Student: The target is a deoR-type helix-turn-helix domain protein from the Parcubacteria group. Where does this minibinder sit on it?

Target: MPAPEPPQAATSAPAIPAPASTSSPQATHAARDLLVKARATIQDRKHKKLEKILEALTVKGKITNDEVEKLLHVSDATATRYLSALEKEGKIQQVGRTGKAVEYTRI

Starting binder: DEEELLNRIERALERYEKQIKKKDDDKKDREEDELLDKFEKKVDEVLDLLEIIQGGQQGAGTRRQYIRALRELLEILEELNDLINSQ

Structure prediction before any mutation:
């Protein structure tokens, strides 16, 4: 008694992938490449803004969060984030006390 | 659907890249910076979801989140392009 099960189960699964599938590993790989590129674009844009801070430091010798806000037209939180990024990269250092009154100088 | 979103994201990203190369200084840096923060967070969210999908731990909810995140990413990128091109 040939079961109807063997011909259908064996032939329908492994040999032919669904060509209309949008979840293929290759599509996921292409999506990741695009998103990594997008992240790089964002980082490059933010780095250009960080360079403006460094240029201002060369002229002024020191800078505060409020001065970055004015220079770049960004929020307090964003200015703090940018200054922290430059400090982590070793390009600026804190001078004086901590908090919003903290001044930064170029290393 | 995914493929269409990815194509639109790619084209929108290319437009943004061309515009930021020409941009010297502008009066809308605050608005752009807020959108860049949203864009960065959304990109990281999409990458995390892709890692789960690639690892085989995906459920229907994970794929819905991924598609939704792609739509949101495209919206943010279109807002960035609108901001830069409307000046």
């Amino acid at each position: 008694m040939p079961a109807p099960e063997p011909p259908q189960a064996a032939t329908s699964a492994p040999a032919i992938p669904a060509p209309a599938s949008t979840s293929s590993p290759q599509a996921t790989h292409a999506a990741r490449d695009l998103l990594v590129k997008a992240r790089a674009t964002i980082q490059d844009r933010k780095h250009k803004k960080l360079e403006k801070i460094l240029e201002a430091l060369t002229v002024k010798g020191k800078i505060t969060n409020d001065e970055v806000e004015k220079l770049l037209h960004v929020s307090d939180a964003t200015a703090t984030r940018y200054l922290s990024a430059l400090e982590k990269e070793g390009k600026i250092q804190q001078v004086g006390r901590t908090g919003k009154a903290v001044e930064y100088t170029r290393i | 659907d995914e493929e269409e979103l990815l194509n639109r994201i790619e084209r929108a990203l290319e437009r943004y890249e061309k515009q930021i190369k020409k941009k010297d200084d502008d009066k809308k840096d605050r608005e752009e910076d807020e959108l860049l923060d949203k864009f960065e967070k959304k990109v990281d969210e999409v990458l995390d979801l892709l890692e789960i999908i690639q690892g085989g731990q995906q459920g229907a909810g994970t794929r819905r989140q991924y598609i939704r995140a792609l739509r949101e990413l495209l919206e943010i990128l279109e807002e960035l392009n609108d901001l830069i091109n409307s000046q």

Tutor: Mainly along the target helix that runs from nonpolar L34 and L35 to basic R45 and K49, and also near R81 and Y82. All structures and binding outcomes here are predictions, with no experiments behind them.

Student: Imagine the binder with K27->P. How does its affinity compare?

Tutor: It is predicted to be comparable. This loop lysine has no lasting target contact, and proline only grazes target L72 and H73. Binder D25 loses its salt bridge to target K52 at no apparent cost. The start remains our working design.

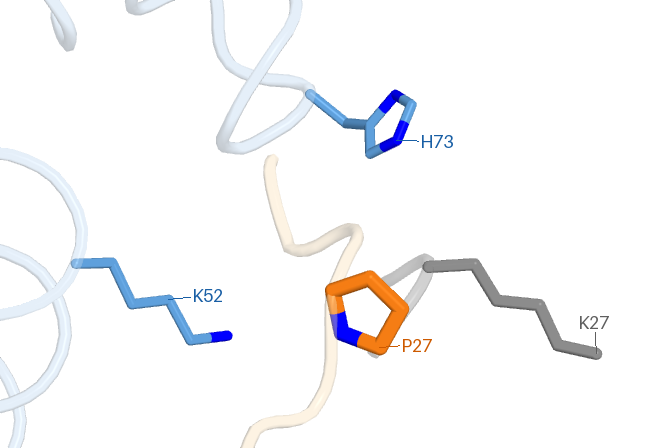
K27->P near target K52 and H73, with the old binder overlaid on the new pose, the old side chain gray, the new orange and target residues blue. Dashes in these pictures mark polar contacts in a single prediction; the text counts only contacts that most of the models share.

Student: True or false: the E32->H + R63->Q variant binds less tightly.

Tutor: False; predicted binding is roughly equal, so we keep neither edit. In helix 2, histidine trades salt bridges with target R45 and K49 for a hydrogen bond and packing with R45. Binder D33 picks up a bridge to R45, perhaps compensating. In helix 3, Q63 turns a glancing contact into packing with target T22 and a hydrogen bond to S23.

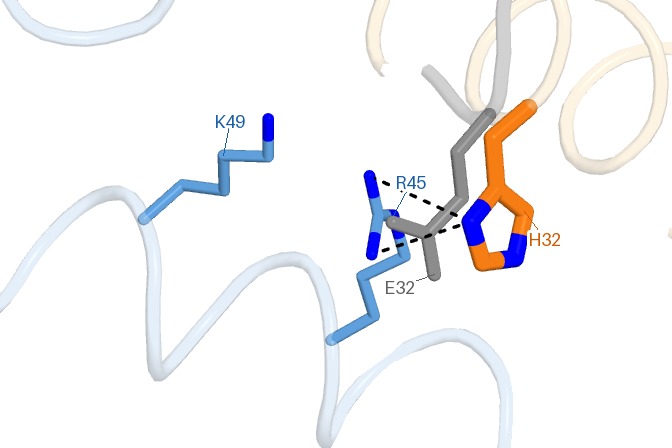
E32->H beside target R45 and K49.

Student: With F39->I + D44->P, would the binder hold on more firmly?

Tutor: No, about as firmly in the model, and both are set aside. Isoleucine meets target I42 just as phenylalanine does. Proline gives up the salt bridge to target R39 and usually strains a helix, so the contacts leave this tolerance unexplained.

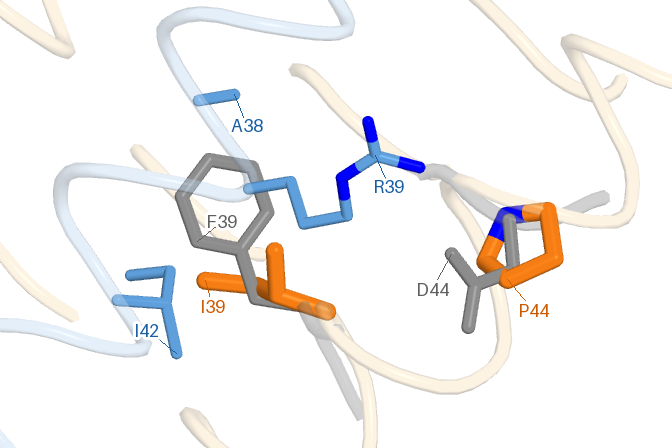
F39->I + D44->P with target A38, R39 and I42.

Student: Would I20->W be expected to raise or lower binding?

Tutor: Neither, most likely. Isoleucine in helix 1 rests against target R45, and tryptophan spreads to target D44 and K48 as well. But binder Y16 and E17 lose interactions with target T41, which may cancel the gain. I20 stays.

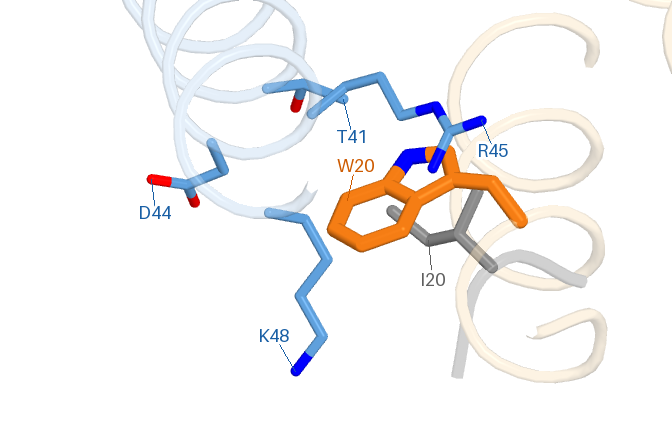
I20->W among target T41, D44, R45 and K48.

Student: Suppose the only difference is E10->N + E51->F. What happens to affinity?

Tutor: The prediction is roughly unchanged, so neither is adopted. Asparagine lies against target L34 as glutamate does, suggesting that contact needs no charge. Position 51, in helix 2, makes no persistent contact with either side chain.

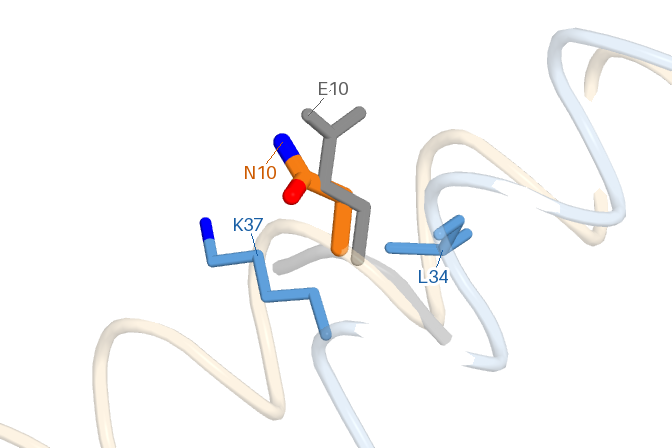
E10->N near target L34 and K37.

Student: True or false: E17->A + I20->H weakens binding.

Tutor: False; computed binding is about level. Alanine loses the hydrogen bond to target T41, and histidine loses the packing against target R45. Binder Y16 now engages R45, possibly filling in. The working design stands.

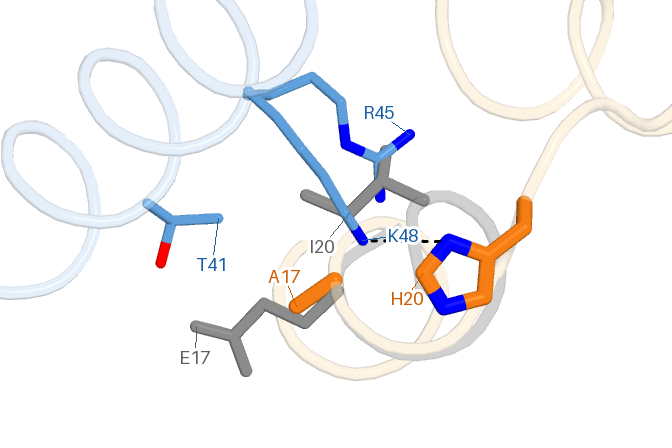
E17->A + I20->H, old binder overlaid, with target T41, R45 and K48.

Student: Would D29->P + D37->H give a firmer hold?

Tutor: Yes, firmer by prediction, and this becomes the working design. Loop residue D29 only brushes the target, and proline has no stable contact. In helix 2, H37 packs against target R81 in place of a salt bridge. Binder E17 gains a bridge to target K37, and binder E34 a hydrogen bond to target S75. Proline might steady the approach to helix 2, but neither edit can be credited alone.

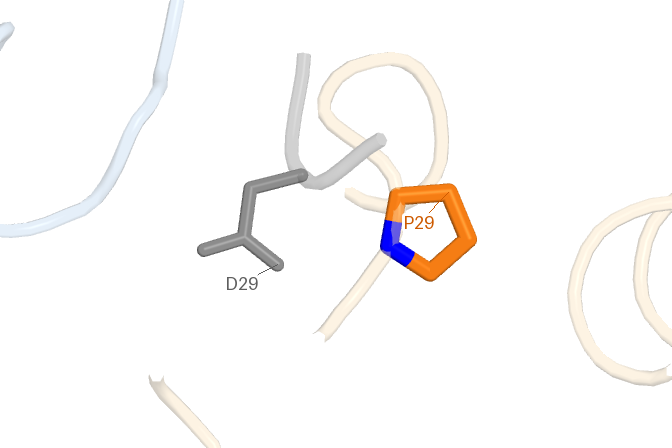
D29->P, old binder overlaid, with no target residue close enough to draw.

Student: Relative to that design, should E75->R raise or lower binding?

Tutor: It is expected to do neither. This helix 3 position stays clear of the target with either charge, which probably explains the indifference. We retain E75.

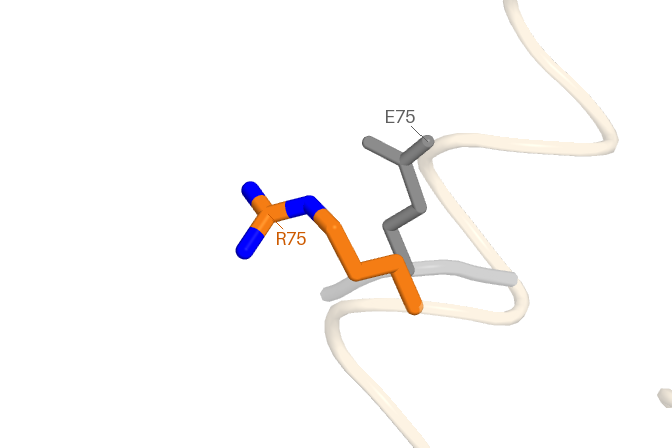
E75->R, with no target residue close enough to draw.

Student: Picture the working design with D33->E + Y66->W. How does affinity compare?

Tutor: Predicted affinity is lower, so both are dropped. In helix 2, glutamate preserves aspartate's salt bridge to target K49 and hydrogen bond to Y82. In helix 3, tryptophan rests on target T22 and A31, where tyrosine just skims A31. However, binder E34 loses hydrogen bonds to target S75 and T78. Either larger side chain might disturb the fit.

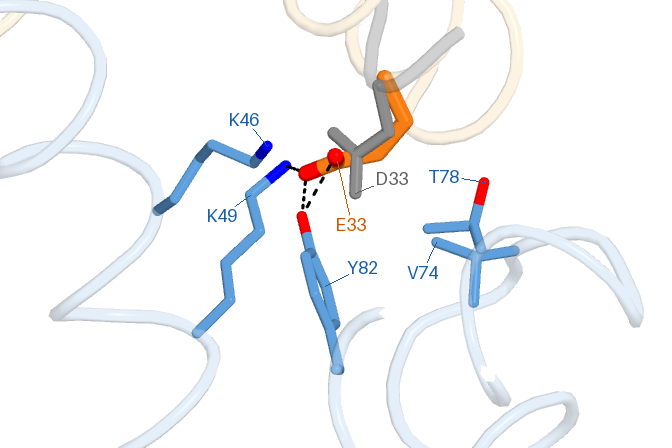
D33->E among target K46, K49, V74, T78 and Y82.

Student: True or false: the V46->T variant binds less tightly.

Tutor: False; it is modelled as roughly equal. Threonine has much the same branched shape as valine and still meets target L35 from helix 2, so shape may suffice here. V46 remains.

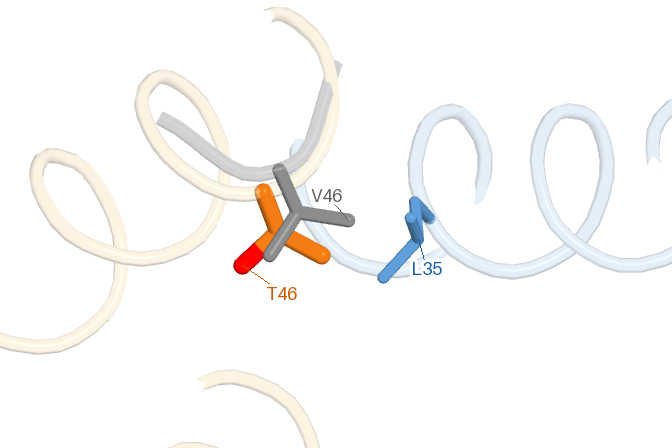
V46->T against target L35.

Student: Given D33->L + H37->E, would the binder grip more firmly?

Tutor: No, less firmly, according to the prediction, and we discard the pair. Leucine touches target K46 and Y82 but cannot make aspartate's salt bridge to K49 or hydrogen bond to Y82. E37 replaces packing against target R81 with a salt bridge. Losing D33's polar contacts is a plausible cause, though the edits are not separated.

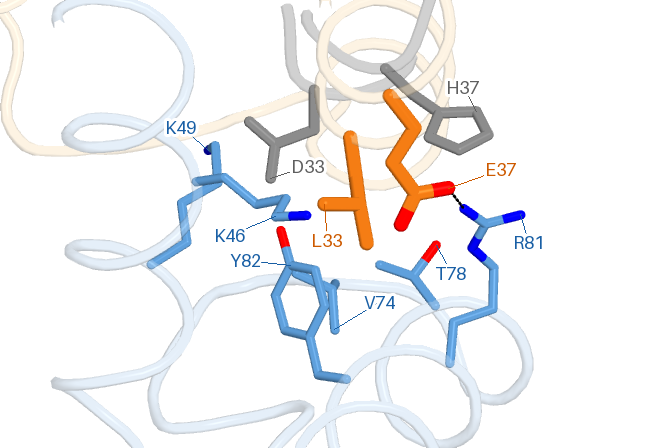
D33->L + H37->E with target K46, K49, V74, T78, R81 and Y82.

Student: Is Q54->H likely to raise or lower binding?

Tutor: Neither; predicted binding holds steady. Glutamine, late in helix 2, leans on target T28, and histidine lets that contact lapse. It seems to contribute little, and Q54 stays.

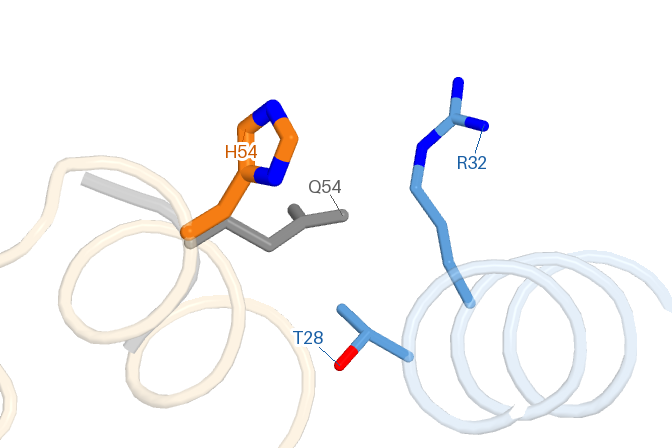
Q54->H near target T28 and R32.

Student: Imagine changing only L36->D. Where does affinity land?

Tutor: Higher, in the prediction, making this the working design. Leucine in helix 2 lies against target R45. Aspartate keeps that contact, touches target I42 and forms salt bridges with R45 and K49. Binder R30 also gains a hydrogen bond to the backbone of target V74. A carboxylate probably suits this basic patch because it answers charges that leucine cannot.

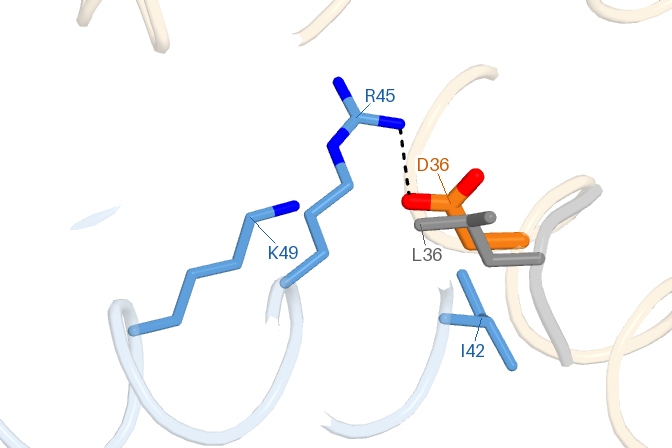
L36->D beside target I42, R45 and K49.

Student: True or false: adding L13->I + E40->H makes binding less tight.

Tutor: True, far less tight in the model, so neither is kept. In helix 1, isoleucine retains leucine's contact with target A38 and adds L34 and T41. In helix 2, histidine sits against target R39, I42, Q43 and D44, with hydrogen bonds to the backbone, but forfeits glutamate's salt bridge to K46. Binder D36 also loses its bridge to target K49. Weaker charge pairing may outweigh the added contacts, though L13->I could share the blame.

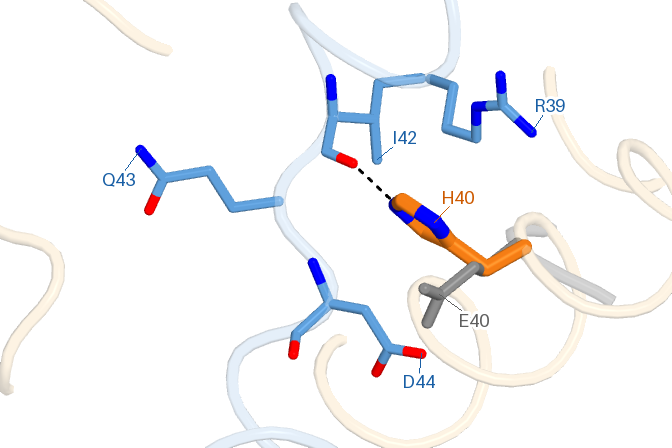
E40->H, old binder overlaid, with target R39, I42, Q43 and D44.

Student: Would the hold be firmer with L47->I + R63->N?

Tutor: No, it is computed to be about as firm, and the working design is unchanged. In helix 2, isoleucine keeps leucine's contacts with target L35 and R39 but misses R32. Asparagine gives up arginine's contact with target S21. Both lost contacts look dispensable.

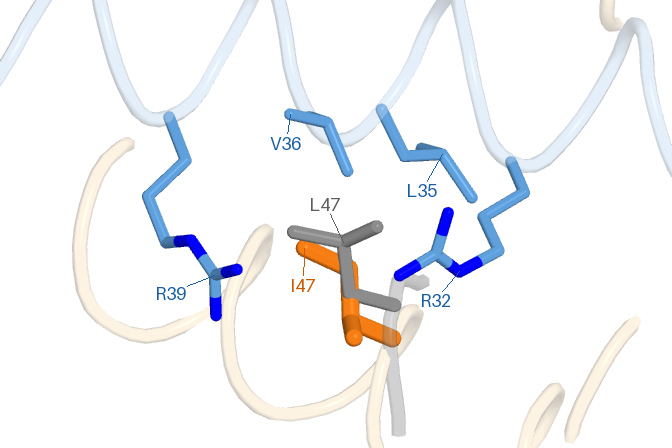
L47->I with target R32, L35, V36 and R39.

Student: Would you expect E10->Y + L50->T to raise or lower binding?

Tutor: Lower it, most likely, and by a lot, so both are rejected. Tyrosine still lies against target L34. The smaller, polar threonine in helix 2 loses leucine's packing with target A31 and R32, and farther away binder D33 loses its hydrogen bond to target Y82. I suspect the missing leucine, although tyrosine's effect is not isolated.

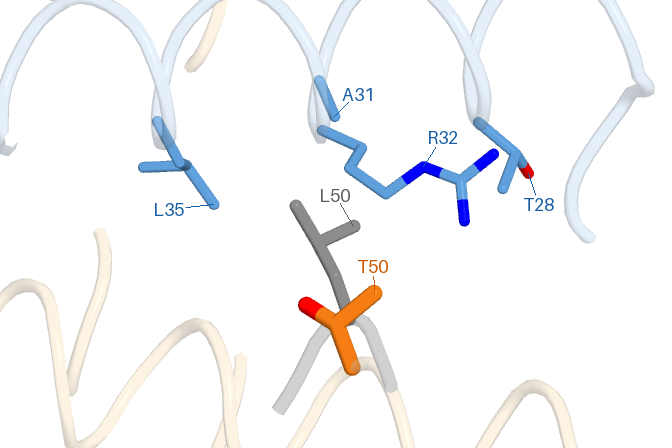
L50->T near target T28, A31, R32 and L35.

Student: Which design comes out best overall?

Tutor: The one carrying D29->P + L36->D + D37->H. It is predicted to bind far better than the start, with a confidently modelled interface.

Final binder: DEEELLNRIERALERYEKQIKKKDDDKKPREEDELDHKFEKKVDEVLDLLEIIQGGQQGAGTRRQYIRALRELLEILEELNDLINSQ

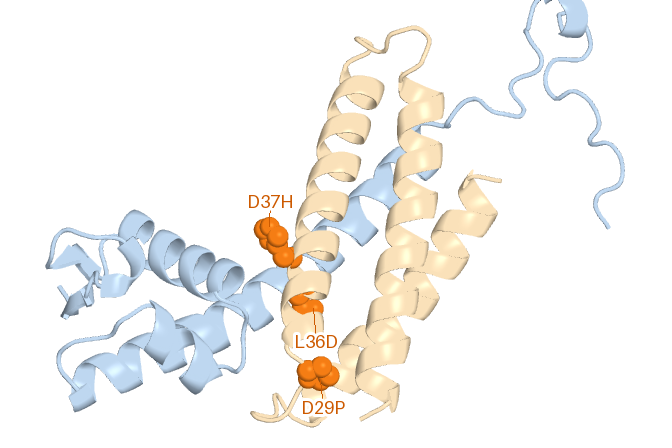
The whole final complex, target pale blue and binder pale orange, with side chains that differ from the start as orange spheres.

Student: So what does this target want from a binder?

Tutor: The predictions favor nonpolar packing at one end of the site and acidic side chains at the other. Binder L6, I9, L13, V43, V46, L47 and L50 cover the stretch around target A31, L34, L35 and A38. Similar shapes are tolerated at 46 and 47, and isoleucine can replace binder F39 against target I42.

At the basic end, binder D33, D36 and E40 pair with target R45, K46 and K49. Aspartate at 36 has the clearest support, since it helps as a lone edit. Acid is not required everywhere: histidine at 37, facing target R81, arrives in a favorable pair with proline at 29.

The predictions argue against replacing D33, putting histidine at 40 or shrinking L50 to threonine, with the caution that each setback involves a second edit. Extra bulk at 20 and the changes at peripheral positions 27, 54, 63 and 75 bring no predicted gain.